Mutations in a nanobody designed against a MarR-type helix-turn-helix protein

The target was an HTH marR-type domain-containing protein from Sphingomonadaceae, possibly represented here by a single domain. The site combined a helical surface with two short strands and the loop joining them. All structures were modeled, so every effect on binding described here is a prediction, not a measurement.

Target sequence: MAAADALAPKLGRLQRMTEAAIRDAGDSGLTADEVAARLKMDRWSVQPRTSELRRKGIIRDSGQRRPNITGKAAIVWIAAPAEQPAS

Starting nanobody sequence: QVQLVESGGGLVQAGGSLRLSCAASGRTSSIYIMGWFRQAPGKERESVAAISRDGGLIHYADSVKGRFTISRDNSKNTVYLQMNSLKPEDTAVYYCAAIVLESSPGSDWRTYWGQGTQVTVSS

Structure prediction before any mutation:
Amino acid sequence: MAAADALAPKLGRLQRMTEAAIRDAGDSGLTADEVAARLKMDRWSVQPRTSELRRKGIIRDSGQRRPNITGKAAIVWIAAPAEQPAS
Amino acid sequence: QVQLVESGGGLVQAGGSLRLSCAASGRTSSIYIMGWFRQAPGKERESVAAISRDGGLIHYADSVKGRFTISRDNSKNTVYLQMNSLKPEDTAVYYCAAIVLESSPGSDWRTYWGQGTQVTVSS
């Protein structure tokens, strides 16, 4: 837990990058490993960011699964629906 | 269907090197991940190294980091495992694996396995 405080500014930037990658993928979505591949970052840096973004309601579980790099089923994340402005 | 053809296993002295190759054939357009697993007697099969289709994500087990290198030739649907500084603990049957997406993403995939090749590292 002490290490989390020292990492906070980097984690904010990483969270924004993770969100952007998922939004860019559109309806196809990305697993955490696919985000890591796109960002050229290790998977352990990205995986917690998806949990954080889900808690914020920014991304959601698409209901689809793709294998992660170890062959196990992983959530395919997509951007959460935004409320549309009144038209 | 995907078929995997492995080569390069054998007996080697500790500290030596081997290069494993695995060529995929058949319906290879849907191959998503390729990699290597190993199984020593009395142990569960474990991931050794894997590489994604575009090469953008590579994984190594902690026990092989710095000694093994996975690479991929996308034009040949072939992956290689360069194994350096081999230790007796690396002795195992090594399996090539290919994960193939069967239909729409996130629902169906299948893992295809090679026959396995024995790697034996003598002290």

Numbering ran sequentially along each chain, without an antibody scheme. Initially, the nanobody's CDR1 and CDR2 gathered around the target's loop residue Ile69 and reached helical Asp33, Glu34 and Ala37, while CDR3 lay against the target's Arg65, Arg66, Pro67 and Ala73. Each round mutated the nanobody in the best design so far and was compared with that design.

Round 1. L57P/G106I changed CDR2 Leu57, which packed against the target's Asp33, Ala37 and Ile69, and CDR3 Gly106, which grazed Gln64, Arg65 and Arg66. The variant scored below the starting design and had no reliable pose. Proline and isoleucine both restrict the backbone, so either loop may have been distorted.

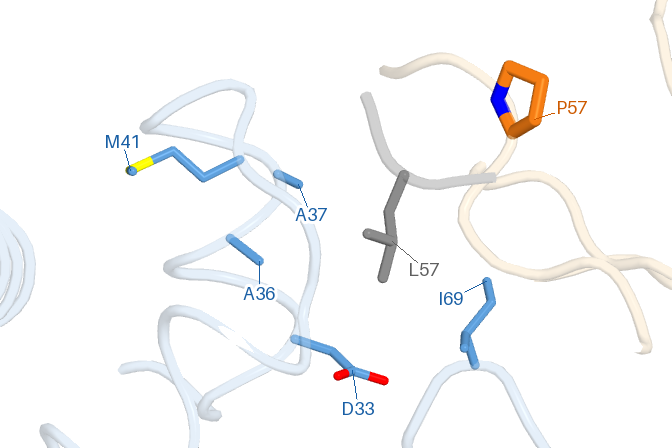
L57P, overlaid on the earlier pose near Asp33, Ala37 and Ile69, with the old side chain gray, the new one orange and target residues blue. Throughout, dashed lines are the polar contacts of just the one model drawn; the text counts only contacts that most of the models share.

Round 2. L57I/P105S/R110S altered the same leucine, along with Pro105, which brushed the target's Gln64 and Arg66, and Arg110, which had no lasting contact. This combination also scored lower, and its placement was uncertain. Isoleucine branches closer to the backbone than leucine and may have fitted less well, although the CDR3 mutations could have contributed.

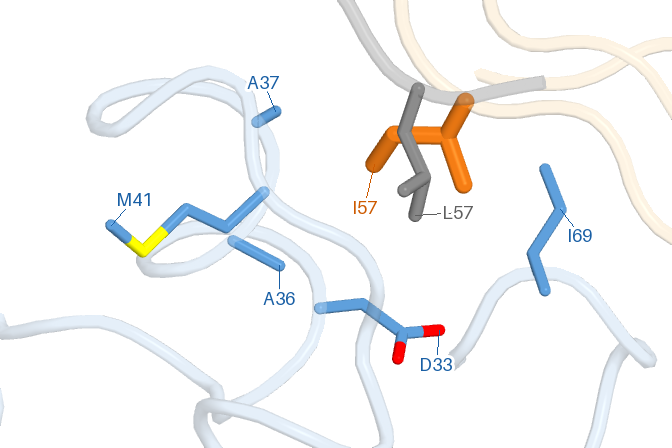
L57I beside target Asp33, Ala37 and Ile69.

Round 3. I33S/S52M/S107N replaced Ile33, which packed on the target's Ile69, and two serines that only skimmed the target, Ser52 at Ile69 and Ser107 at Arg65. Scoring above the start, it became the best design so far. Ser33 kept little contact, but Met52 spread across the target's Asp33, Glu34, Ala37 and Ile69, and Leu57 gained Ala36. Asn107 packed on Arg65 and hydrogen-bonded to its backbone. Shrinking position 33 plausibly made room for a flexible methionine bridging helix and loop.

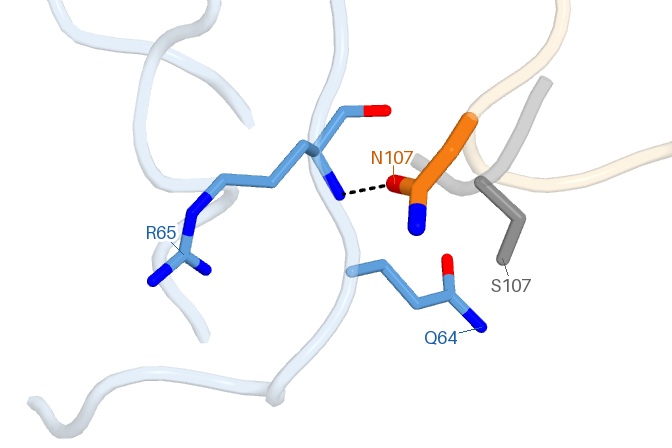
S107N beside target Gln64 and Arg65.

Round 4. S33I/M52S/P105S reverted Ser33, lightly touching the target's Ile69, and the broadly packed Met52, and replaced Pro105, now without steady contact. The result fell below the best design so far. Ile33 regained Ile69, but Ser52 hardly reached it, Leu57 lost Ala36 and Ala37, and Ser105 only grazed Gln64 and Arg66. Since Asn107 remained, this suggested that the Ser33/Met52 pair helped, probably by covering the helix.

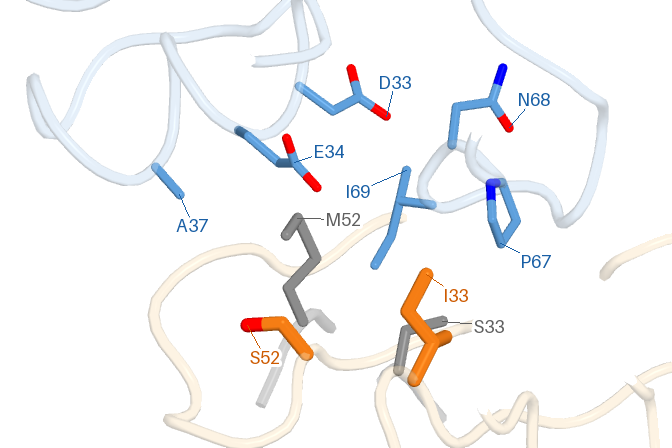
M52S and S33I near target Asp33, Glu34, Ala37 and Ile69.

Round 5. N107E/W109Y changed Asn107, bonded to the target's Arg65 backbone, and Trp109, which rested on Arg65, Arg66, Pro67 and Ala73. The variant scored far lower and could not be placed with confidence. Tyrosine offers less surface than tryptophan, and glutamate cannot donate a hydrogen bond as asparagine does. Either may have loosened CDR3 from the strands.

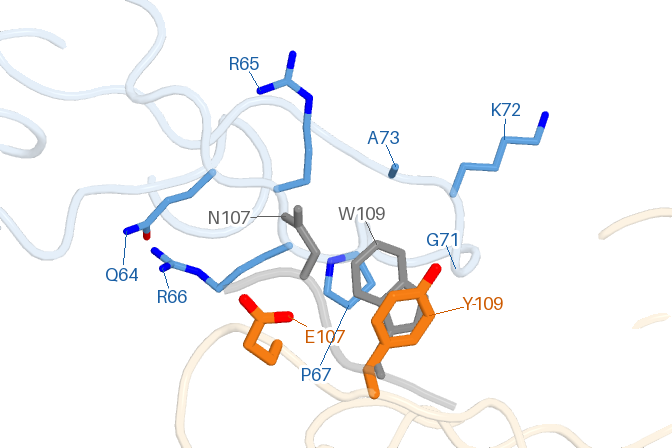
W109Y and N107E, overlaid on the earlier pose near target Arg65, Arg66, Pro67 and Ala73.

Round 6. I51M/L57G replaced Ile51, marginally in contact with the target's Ile69, and Leu57, by then packed on Asp33, Ala36, Ala37, Arg43 and Ile69. It scored below the best design so far. Met51 remained marginal, and Gly57 merely skimmed the surface. Ser33 gained a hydrogen bond to the target's Ile69 backbone and Ile99 reached Thr70, but these apparently did not offset the missing leucine.

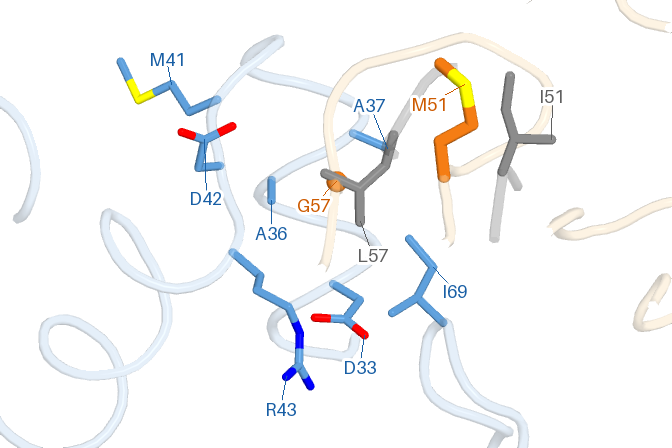
L57G and I51M near target Asp33, Ala36, Ala37 and Ile69.

Round 7. S33T/L57H enlarged Ser33, at the edge of the target's Ile69, and put a polar ring in place of the well-packed Leu57. A lower score followed. Thr33 added no packing. His57 hydrogen-bonded to the target's Asp33 and packed on Asp33, Ala37 and Ile69, but lacked the contacts with Ala36 and Arg43. Nonpolar coverage may have been worth more here than a hydrogen bond.

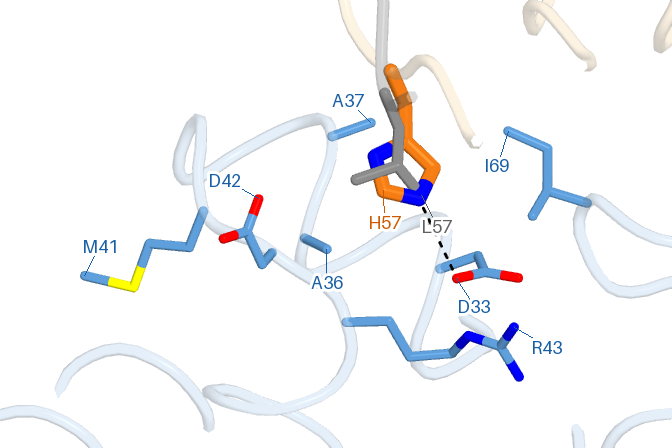
L57H beside target Asp33, Ala37 and Ile69.

Round 8. Y32W/I99L changed two residues lying on the target's Pro67, of which Tyr32 also packed against and hydrogen-bonded to Glu34. The pair scored far below the best design so far, with no dependable pose. A larger ring or a differently branched chain may have spoiled the fit around the proline.

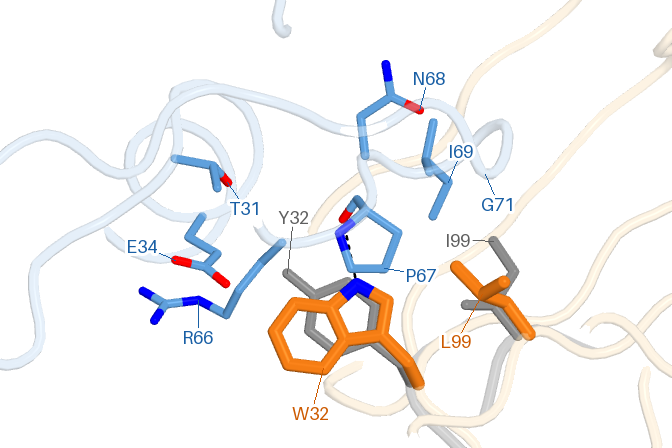
Y32W and I99L near target Glu34, Pro67 and Ile69.

Round 9. H59E/N107L replaced His59, packed on the target's Ile69 and Thr70, and Asn107, bonded to the Arg65 backbone. The variant scored about level and was not kept. Glu59 formed a salt bridge with the target's Arg43 and stayed on Ile69, while Leu107 only brushed Arg65. Ser33 gained packing and a backbone hydrogen bond at Ile69, and Ile99 reached Thr70. Gains and losses may have cancelled.

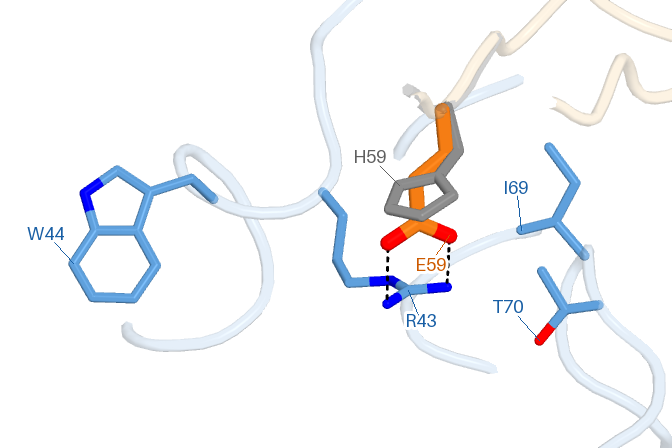
H59E near target Arg43, Trp44, Ile69 and Thr70.

Round 10. L57S/L101F exchanged Leu57, between the target's helical surface and Ile69, and Leu101, on Pro67. The score was far lower, and no pose was convincing. Serine would have left a nonpolar patch uncovered, and phenylalanine may have crowded the proline.

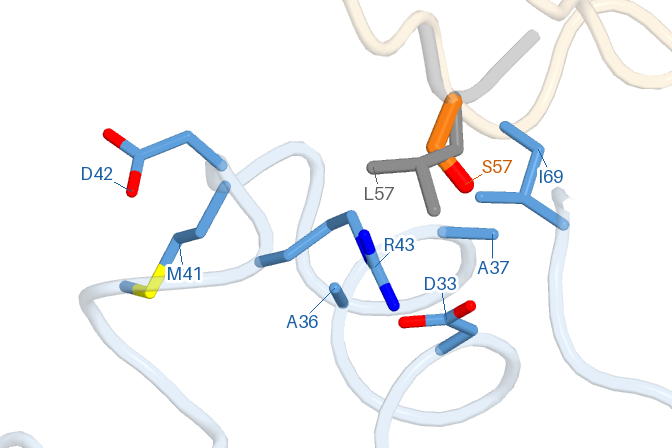
L57S, overlaid on the earlier pose near target Asp33, Ala37 and Ile69.

Round 11. G55M/G106E/W109Y altered Gly55, grazing the target's Ala37, Gly106, grazing Arg65 and Arg66, and Trp109, spread over the strands. This design also scored far below the best design so far and lacked a reliable pose. The W109Y shared with round 5 implicated the tryptophan, although losing two glycines could have strained the loops.

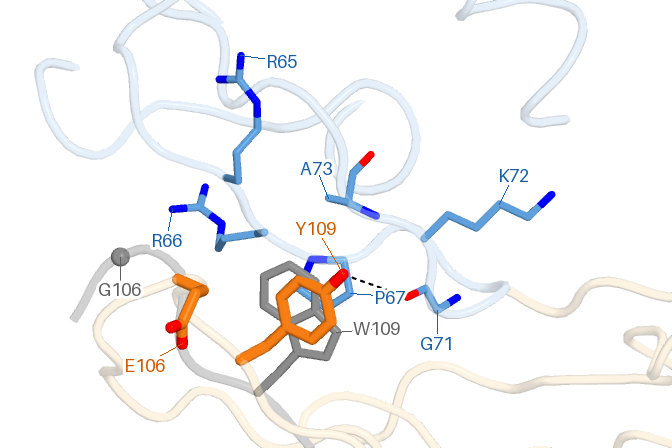
W109Y and G106E near target Arg65, Arg66 and Pro67.

Round 12. G56T/P105S changed two residues without steady target contacts. It scored above the best design so far and was carried forward. Thr56 packed on the target's Ala37, whereas Ser105 barely reached Arg66. Ser33 packed on Ile69 and bonded to its backbone, and Ile99 gained Thr70, while Tyr32 and Met52 lost Glu34. The added helix contact and closer fit around the loop may have helped, but neither mutation was tested alone.

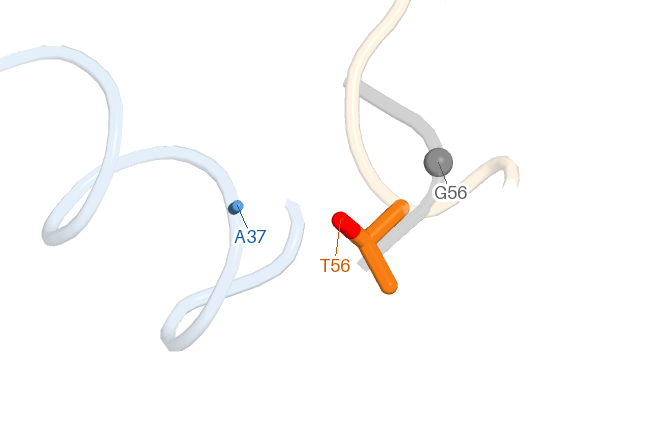
G56T beside target Ala37.

Round 13. S33I/M52S/L57I replaced three residues surrounding the target's Ile69: Ser33, bonded to its backbone, Met52, also on Asp33, and Leu57, also on the helical surface. The variant scored far lower, with its position unresolved. Isoleucine could not supply the serine's hydrogen bond, and the other mutations probably reduced packing.

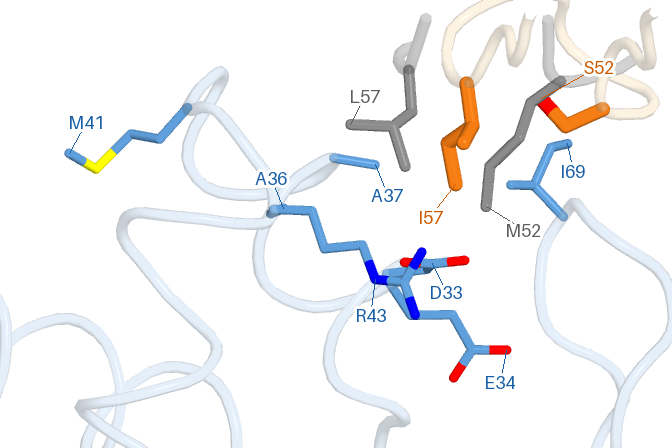
L57I and M52S near target Asp33, Ala37 and Ile69.

Round 14. A50G/L57Q changed Ala50, packed on the target's Ile69, and Leu57, on Ile69 and the adjacent helices. It landed far below the best design so far, without a trustworthy pose. Removing a methyl group and introducing a polar amide probably eroded the nonpolar cover around Ile69.

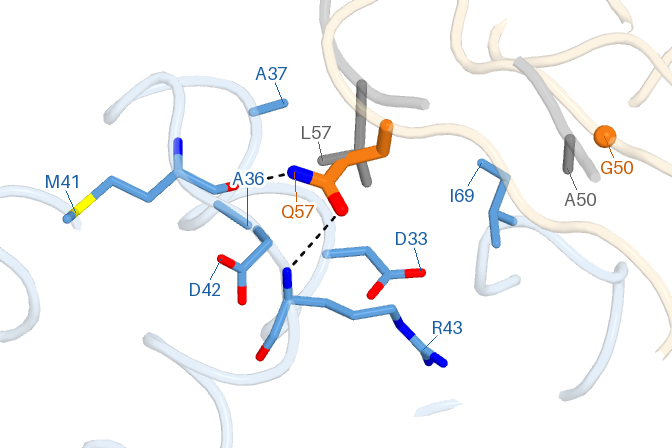
L57Q and A50G near target Asp33, Ala37 and Ile69.

Round 15. Y32F/E102L removed the hydroxyl of Tyr32, now packed only on the target's Pro67, and the charge of Glu102, which made no steady contact. The variant scored higher and became the best design so far. Phe32 stayed on Pro67, Leu102 made no steady contact either, and Leu57 lost Arg43. The hydroxyl was probably dispensable once its bond to Glu34 had gone, but the contacts did not explain the gain.

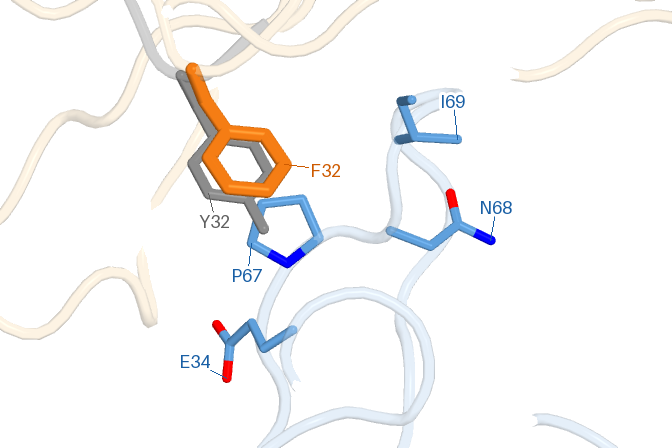
Y32F near target Glu34 and Pro67.

Round 16. S33N/L57P/L101F altered Ser33, bonded to the target's Ile69 backbone, Leu57, on Asp33, Ala36, Ala37 and Ile69, and Leu101, on Pro67. Its score dropped far below that of the best design so far, and the pose was undetermined. Larger residues at 33 and 101 may have crowded the target, and proline may have distorted CDR2.

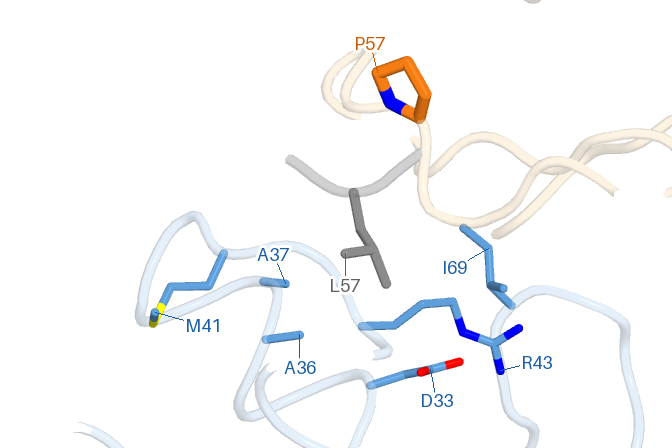
L57P, overlaid on the earlier pose near target Asp33, Ala37 and Ile69.

Round 17. I51L/L57F changed Ile51, just touching the target's Ile69, and Leu57, packed on Asp33, Ala36, Ala37 and Ile69. The variant scored lower. Leu51 stayed peripheral, and Phe57 kept the leucine's partners while adding Asp42 and Arg43. However, Thr56 lost Ala37, and His59 lost the packing and hydrogen bond it had by then made with Arg43. The bulky ring may have displaced its neighbors.

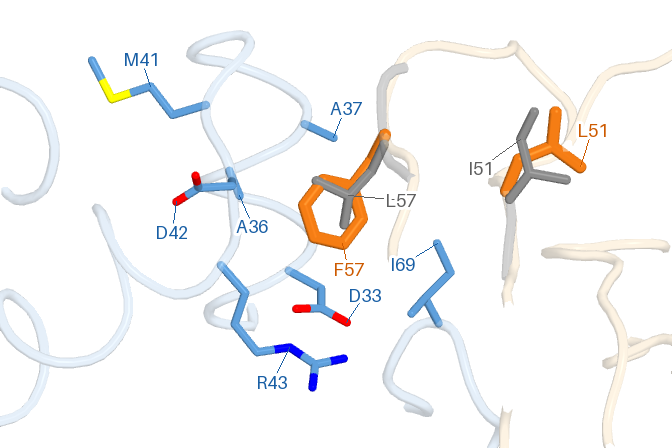
L57F and I51L near target Ala37, Asp42, Arg43 and Ile69.

The best design overall came from round 15 and carried Y32F/I33S/S52M/G56T/E102L/P105S/S107N. It scored far above the start, and its interface was predicted with confidence.

Final nanobody sequence: QVQLVESGGGLVQAGGSLRLSCAASGRTSSIFSMGWFRQAPGKERESVAAIMRDGTLIHYADSVKGRFTISRDNSKNTVYLQMNSLKPEDTAVYYCAAIVLLSSSGNDWRTYWGQGTQVTVSS

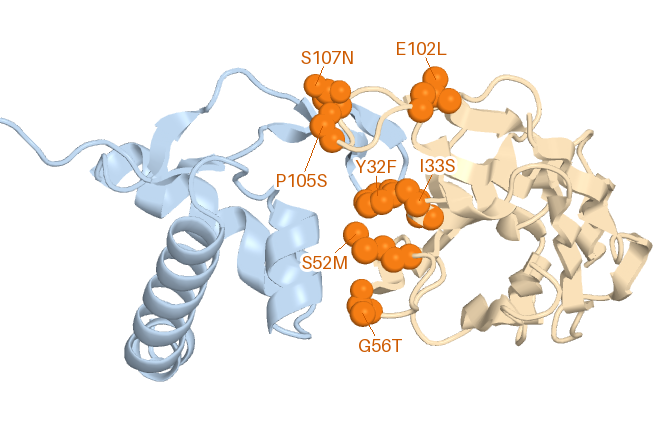
The final complex, with the target pale blue, the nanobody pale orange and side chains differing from the start as orange spheres.

The predictions favored enclosing the target's Ile69 with nonpolar side chains at nanobody positions 50, 52 and 57, beside a small Ser33 bonded to the Ile69 backbone. Met52, Thr56 and Leu57 covered the helix around Ala37, His59 supplied a polar partner for Arg43, and framework Phe37 met the target's Thr70. Along the strands, the favored arrangement placed Phe32, Ile99 and Leu101 on the target's Pro67, with the broad Trp109 ring across Arg65 to Pro67 and Ala73, hydrogen-bonded to the Gly71 backbone.

The predictions disfavored replacing Leu57, whether with smaller, polar, differently branched or aromatic residues, as well as enlarging Ser33, shrinking Trp109 or adding bulk around the target's Pro67. Because mutations always came in combination, these preferences remained inferences, best supported where they recurred.